# Reading a nanobody interface with a YCII-related protein, swap by swap

The starting design is a 118-residue nanobody that sits against a helical patch and a neighboring loop of a YCII-related domain-containing protein from Alphaproteobacteria.

Target sequence: MENIIFLIVRTDAPNSAEKRLAAMEAHIEYTISNKDRFYVGGAIRHIPDAAALGSAMIVKADSLDEARAFAAMDPFDKIGIYARTDVWLFNVGVGEWLPEDLKKF

Starting nanobody: QVQLVESGGGLVQAGGSLRLSCAASGSRERFVWMGWYRQAPGKERELVAAIQGSNGDIYYADSVKGRFTISRDNAKNTVYLQMNSLKPEDTAVYYCAALKYRGISLYWGQGTQVTVSS

The predicted pose of the binder on its target:
């Protein structure tokens, strides 16, 4: 079966910086424990040294509802760091991060 | 390979002060997050203070606010914990932890013992 790929974009609530610092270990454990679900993930910033504005990730899931549930498992979500989460089905097209089975021959 | 080395622990009387240092070696990369944890015998490890590597945002646990100060040296990958007004309840092994700018794993130091006597 082909992987179903989702783009998940998180927007931080105001004043999230202290919460992100406090919950960093729990967030990292969530990421490590679920490493095989991620193609890529990271923080979103306006410029390299700015505070994070949100997070984005491209993940495998069996459905939109499962992608949403996976996002909600993040300890950052549980403590109210994110004001908004957008989840879309993502058609993988181009990039160096593409799985080998999605690259043209 | 990144190694974190803590120093500055020891025995001190209640009301005294200590300054812990954590120096990173084996990496030229910046750390996006650095923190101090502590673990007393029979207790779970707790985050004491953390600092954002790029912009200097800081977190303190409620139990140490006003007494402890976290700081870092200019991009030398060294973090400090100034501990003032120490109490017997601060007795623990103190661990430094850090997250690279690009990575998903925390690096941990070996720990330094802090003992506060009455």
């Amino acid at each position: 079966m082909e992987n179903i790929i989702f783009l998940i974009v998180r927007t931080d609530a105001p004043n999230s910086a202290e919460k992100r610092l406090a919950a960093m270990e729990a967030h990292i454990e969530y990421t490590i424990s679920n490493k095989d679900r991620f193609y890529v993930g990271g923080a979103i910033r306006h410029i390299p040294d700015a505070a994070a504005l949100g997070s984005a990730m491209i993940v495998k899931a069996d459905s939109l509802d499962e992608a949403r549930a996976f996002a909600a498992m993040d300890p950052f979500d549980k403590i109210g760091i994110y004001a908004r989460t957008d989840v879309w089905l993502f058609n993988v097209g181009v990039g160096e991060w593409l799985p080998e089975d999605l690259k043209k021959f | 390979q990144v190694q974190l080395v803590e120093s500055g622990g020891g025995l001190v009387q209640a009301g005294g002060s200590l300054r812990l240092s954590c120096a990173a070696s084996g990496s030229r990369e910046r750390f996006v997050w650095m923190g101090w944890y502590r673990q007393a015998p029979g207790k779970e490890r707790e985050l004491v203070a953390a600092i954002q590597g790029s912009n200097g945002d800081i977190y303190y646990a409620d139990s140490v606010k006003g007494r402890f100060t976290i700081s870092r040296d200019n991009a030398k990958n060294t973090v400090y914990l100034q501990m003032n007004s120490l109490k017997p309840e601060d007795t623990a092994v103190y661990y430094c932890a850090a997250l690279k700018y690009r990575g998903i794993s925390l690096y941990w130091g070996q720990g330094t013992q802090v003992t506060v006597s009455s």

Numbering runs sequentially along each chain, without an antibody scheme. All structures here are computed, and every binding verdict is a prediction drawn from them, not a measurement.

On the helical patch, the binder's Trp33 rests against target Leu21 and Met24 and hydrogen-bonds to the Leu21 backbone. Tyr59 in CDR2 covers target Glu18, Leu21 and Ala22, while CDR3 reaches Met24, Ile28, Thr31, Ile32 and Lys35. Framework residues Tyr37, Arg45 and Trp108 surround target Glu25. At the loop, binder Arg30 forms a salt bridge with target Asp49. This design is the current lead, and each new design is built from and compared with the lead of the moment.

## Q52D and I58T

Suppose Q52D and I58T enter CDR2 together. What happens to binding?

Prediction: It likely improves. Position 52 still grazes target Leu21 but leaves target Arg45, position 58 stays marginal, and binder Asp57 loosens from target Ala17. These contacts do not explain the gain, and neither swap can claim it alone. Both carry into the new lead.

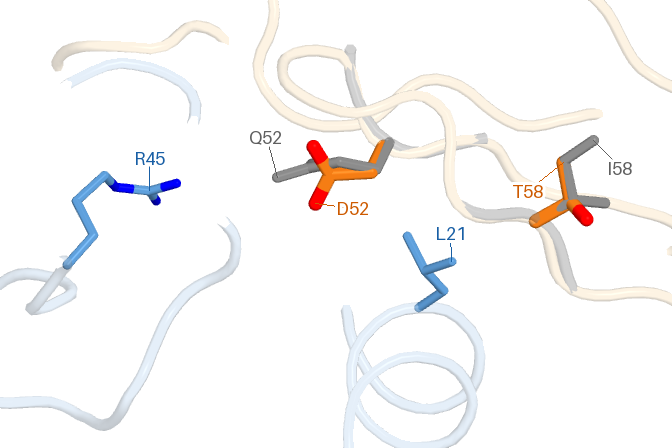
Q52D and I58T near target Leu21 and Arg45, with old side chains gray, new ones orange and target residues blue. The close-ups each come from a single predicted structure, whose polar contacts are dashed; the text counts only contacts that most of the models share.

## T58D

Is T58D expected to raise or lower affinity?

Prediction: Neither. Aspartate brushes target Glu18 and Leu21 just as threonine does, probably too lightly for its charge to matter. Thr58 stays.

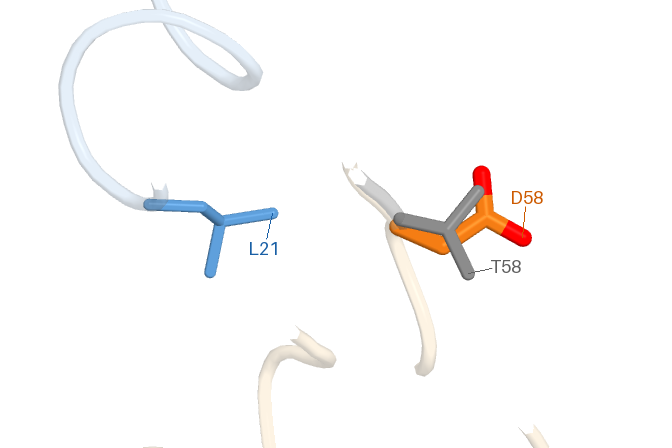
T58D beside target Leu21.

## A50Q and D57S

Are A50Q and D57S worth making together?

Prediction: Probably not; binding is predicted to fall sharply. In the lead, both CDR2 residues lightly touch target Leu21, and Asp57 also skims Ala17. The variant has no reliable pose, and this pair alone cannot assign blame.

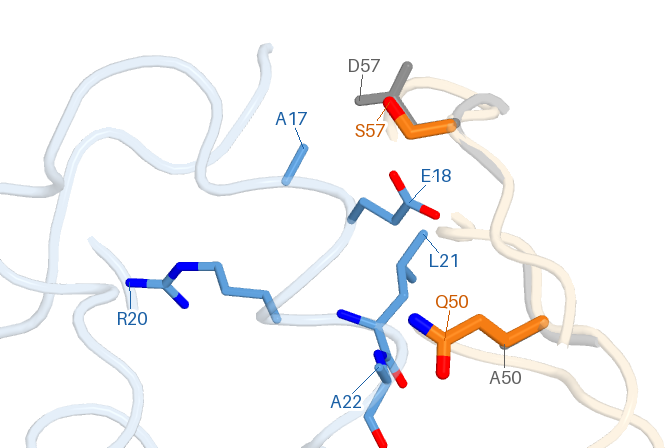
A50Q and D57S overlaid on the earlier pose, near target Ala17, Leu21 and Ala22.

## I104T

What happens if CDR3 takes I104T?

Prediction: Probably little change. Isoleucine lies against target Thr31 and Ile32, whereas the smaller, more polar threonine only grazes Ile28 and Ile32. That packing seems to contribute little. The lead keeps Ile104.

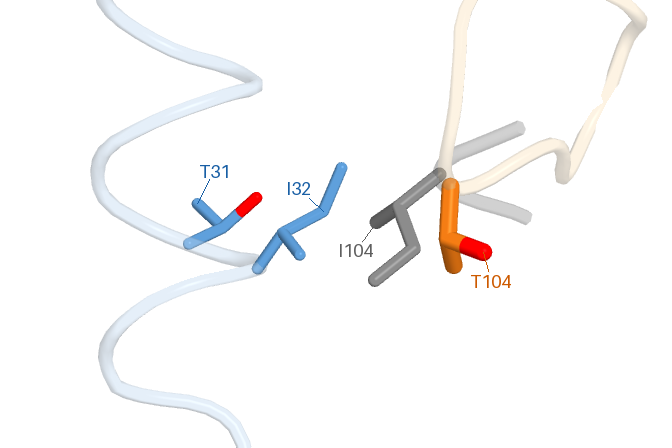
I104T beside target Thr31 and Ile32.

## D57S

Should D57S alone strengthen or weaken binding?

Prediction: Neither is expected. Serine keeps the same faint contact with target Ala17 and Leu21, so the charge looks dispensable. This points to A50Q as the likely trouble in the earlier pair. Asp57 stays.

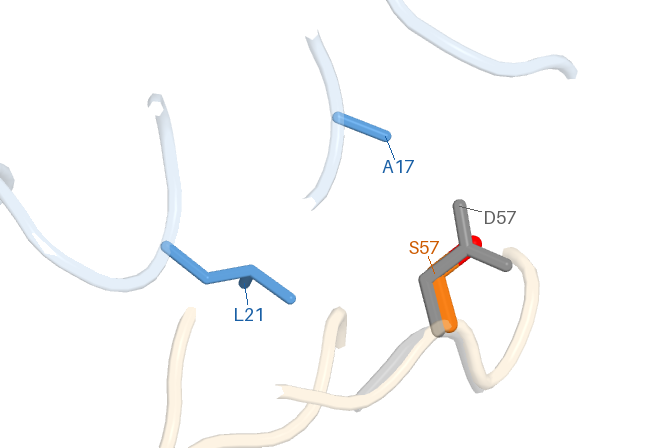
D57S near target Ala17 and Leu21.

## N55Y and L106A

Would N55Y with L106A pay off?

Prediction: Probably not; a large loss of binding is predicted. In CDR2, tyrosine turns a light touch into packing along target Asp49, Ala50 and Ala51. In CDR3, alanine gives up leucine's contact with target Glu25. Either swap could be responsible.

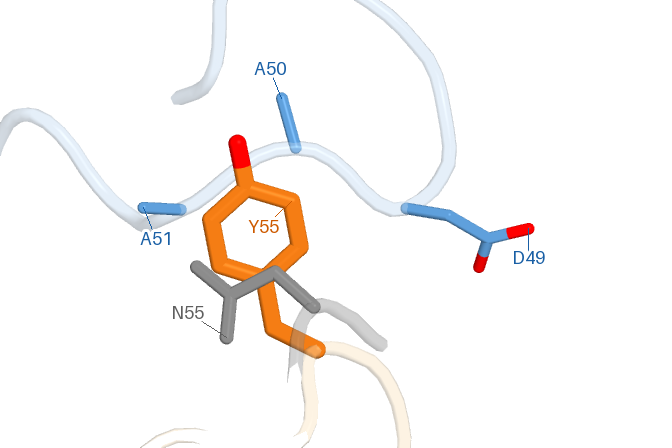
N55Y against target Asp49, Ala50 and Ala51.

## A50Y

Suppose the binder carries A50Y. How does binding respond?

Prediction: It probably weakens greatly, and no trustworthy pose emerges. Binder Ala50 sits close to target Leu21. Taken with A50Q, this suggests there is room only for a small side chain.

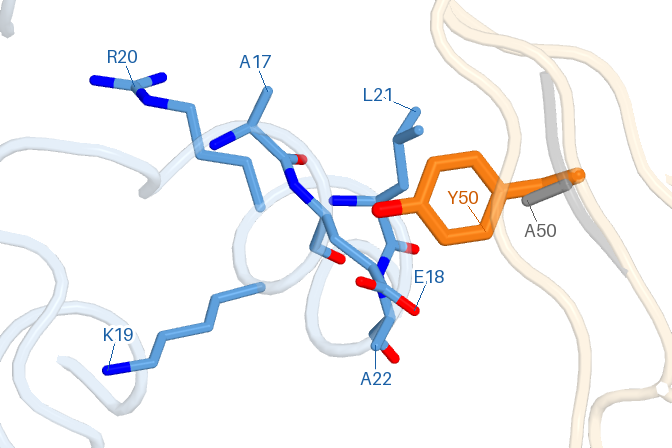
A50Y overlaid on the earlier pose, near target Glu18, Leu21 and Ala22.

## W33Y

Is W33Y in CDR1 expected to enhance or reduce affinity?

Prediction: Neither. Tyrosine still covers target Leu21 and Met24 but lacks the hydrogen bond to the Leu21 backbone. Binder Ala50 settles onto Leu21, while Tyr37 loses its bond to target Glu25 and Leu99 its packing on Met24. Aromatic cover may matter more than these hydrogen bonds. Trp33 stays.

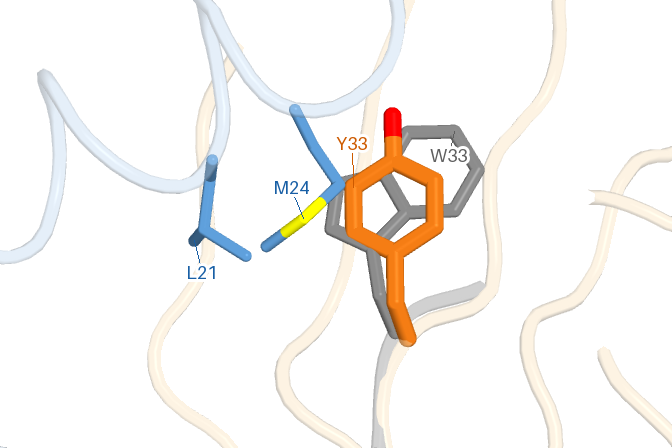
W33Y over target Leu21 and Met24.

## S54G

Is S54G in CDR2 worth making?

Prediction: Probably, yes; a gain in binding is predicted. Serine presses on target Asp49, while glycine hardly meets it. Removing the side chain may relieve crowding or let the turn bend more comfortably. Gly54 joins the lead.

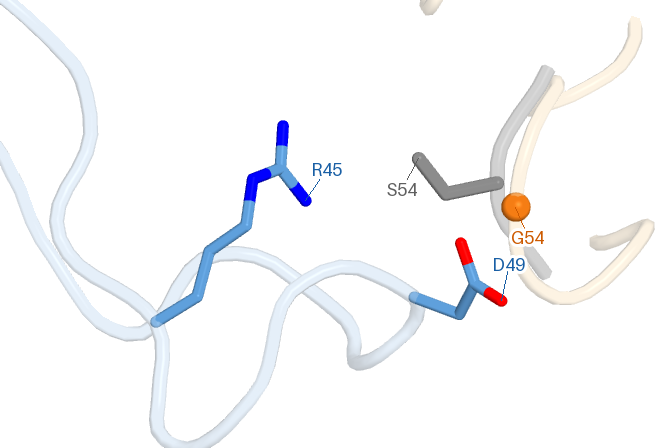
S54G near target Arg45 and Asp49.

## D52M

What if the lead takes D52M?

Prediction: Binding likely drops steeply. Methionine packs against target Leu21, and binder Tyr37 and Leu47 also engage that residue. But Trp33 loses its bond to the Leu21 backbone, and Tyr37 both its bond and its packing with target Glu25. The long hydrophobic side chain seems to shift the whole fit.

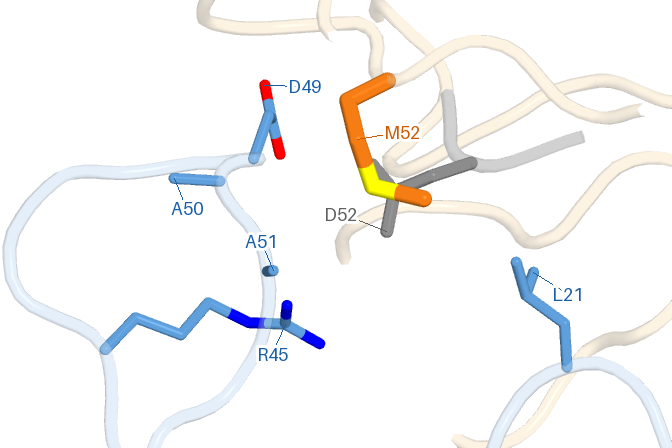
D52M near target Leu21, Arg45 and Asp49.

## G54D and Y101L

Should G54D with Y101L raise or lower affinity?

Prediction: It is expected to fall. Asp54 brings a negative charge against target Asp49. In CDR3, leucine loses tyrosine's light contact with target Arg45 and Pro48, though binder Ile104 gains packing on target Ile28. Repulsion is plausible, but the two effects cannot be separated.

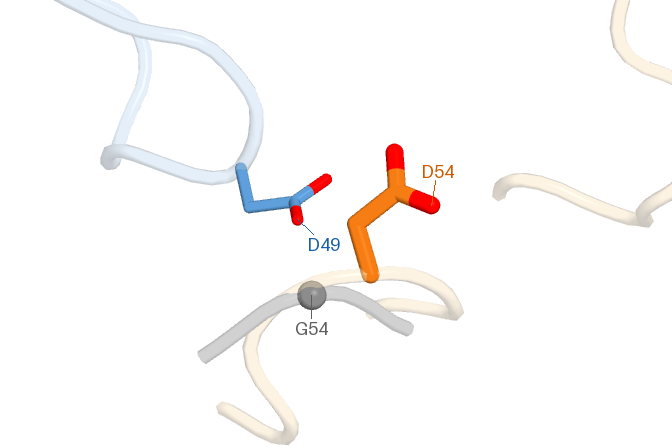
G54D beside target Asp49.

## G54F and N55Y

Are G54F and N55Y a worthwhile pair?

Prediction: Probably not; much weaker binding is predicted, with no dependable pose. Two aromatic rings replace residues that just skim the target loop around Asp49, and together they may overcrowd it.

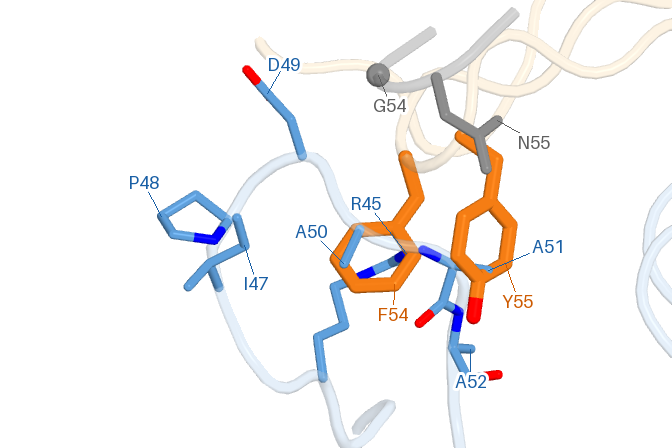
G54F and N55Y overlaid on the earlier pose, along the target loop including Asp49, Ala50 and Ala51.

## N55D

Suppose N55D is introduced. What becomes of binding?

Prediction: It probably weakens. Unlike asparagine, Asp55 forms a backbone-to-backbone hydrogen bond with target Asp49 and packs on Ala51, and binder Asp57 closes on target Ala17. The added negative charge near Asp49 may outweigh these gains.

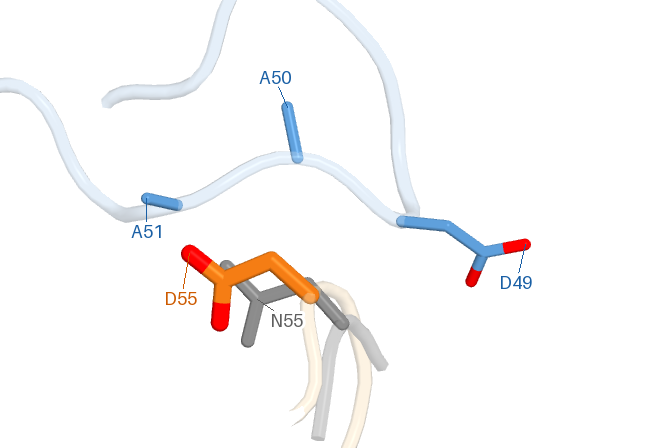
N55D beside target Asp49, Ala50 and Ala51.

## V32D

Is V32D in CDR1 likely to help or hurt affinity?

Prediction: A large reduction is expected. Val32 grazes target Arg45, which might seem to invite an acid, yet the variant finds no convincing pose. Valine may support the binder's own loop, though the contacts cannot show that.

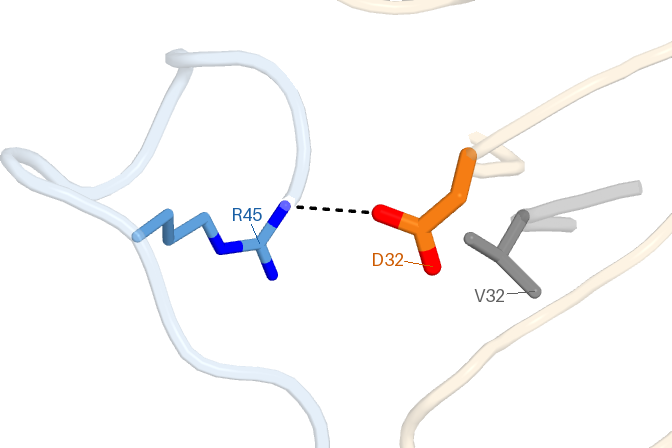
V32D near target Arg45.

## N55S

Is N55S a useful swap?

Prediction: Probably, yes; binding is predicted to improve. Serine gains what aspartate did: the backbone bond to target Asp49, packing on Ala51, and binder Asp57's contact with target Ala17. Being small and neutral, it plausibly gets close without an electrostatic cost. Ser55 joins the lead.

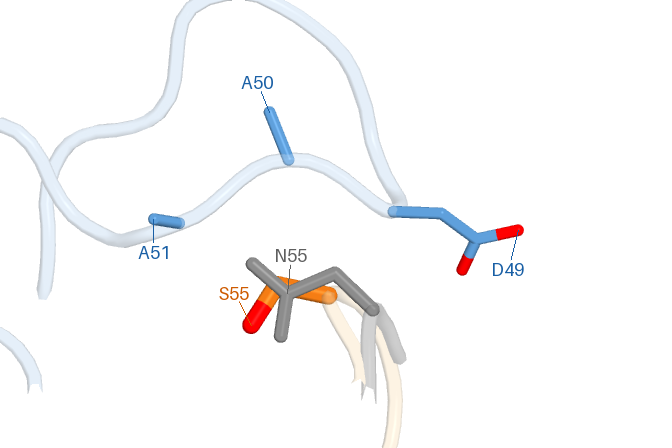
N55S beside target Asp49, Ala50 and Ala51.

## S55H

What happens to binding with S55H?

Prediction: It likely weakens. Histidine lies against target Ala50 and Ala51 but forfeits the backbone bond to Asp49. Its ring may hold the two backbones apart.

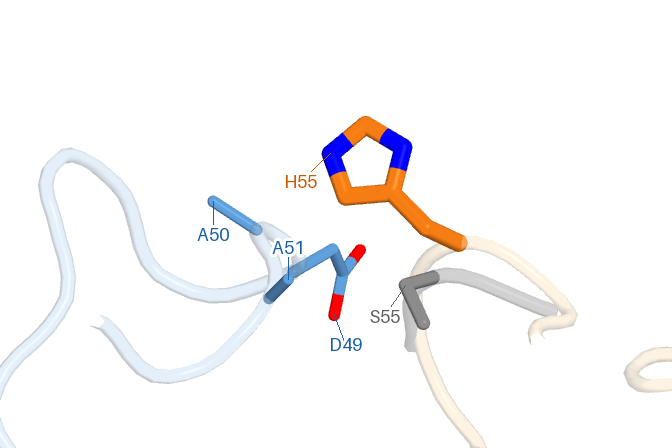
S55H against target Asp49, Ala50 and Ala51.

## I51V and G54D

Are I51V and G54D together expected to enhance or reduce affinity?

Prediction: A steep reduction is expected. Position 51 brushes target Leu21 either way. Asp54 again meets the like charge of target Asp49, and binder Ser55 loses its backbone bond. G54D is the common suspect in two weaker pairs, though it is never tested alone.

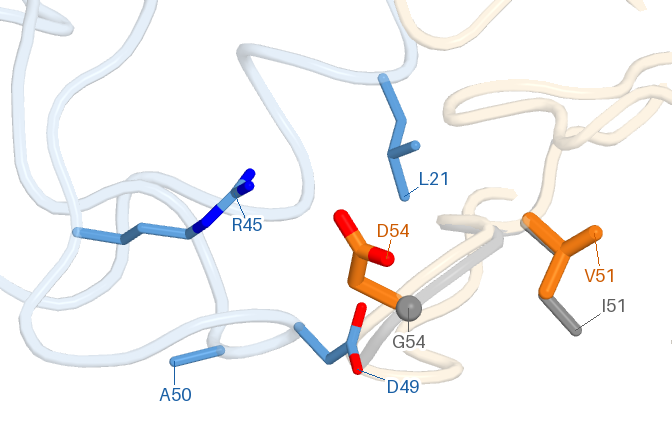
I51V and G54D near target Leu21 and Asp49.

## W33N and S55V

Is it worth combining W33N and S55V?

Prediction: Probably not; binding is predicted to fall a long way, with no credible pose. Asparagine removes the aromatic cover over target Leu21 and Met24, while valine puts a branched side chain beside the target loop. Either could be costly.

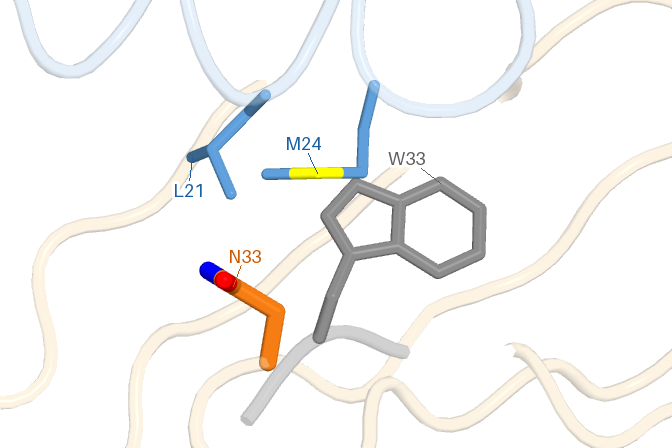
W33N near target Leu21 and Met24.

## What this target wants

The best design carries Q52D, S54G, N55S and I58T, all in CDR2. It is predicted to bind far better than the start, with moderate confidence in the modeled interface.

Final nanobody: QVQLVESGGGLVQAGGSLRLSCAASGSRERFVWMGWYRQAPGKERELVAAIDGGSGDTYYADSVKGRFTISRDNAKNTVYLQMNSLKPEDTAVYYCAALKYRGISLYWGQGTQVTVSS

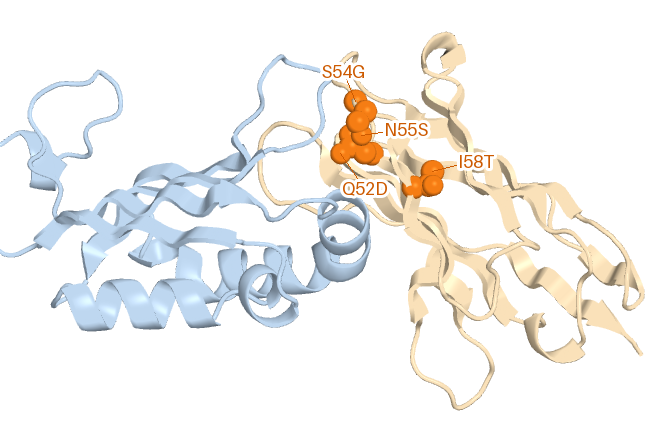
The final complex, with the target pale blue, the binder pale orange and side chains changed from the start as orange spheres.

On the helical patch, the predictions favor an aromatic residue at binder position 33, tryptophan or tyrosine, over target Leu21 and Met24, with small Ala50 nearby. Binder Tyr37, Arg45, Leu106 and Trp108 hold target Glu25, Tyr59 and Leu99 add packing, and Arg30 pairs with target Asp49. These persist in the best design, though none is tested alone.

At the target loop, the predictions favor small, neutral binder residues: glycine at 54 and serine at 55, whose backbone bonds to Asp49. Positions 57, 58 and 104 tolerate the polar swaps tried. The predictions disfavor bulk at 50, methionine at 52, aspartate at 32, and acids or rings at 55. The same probably holds for acids or rings at 54, although that evidence comes only from paired swaps.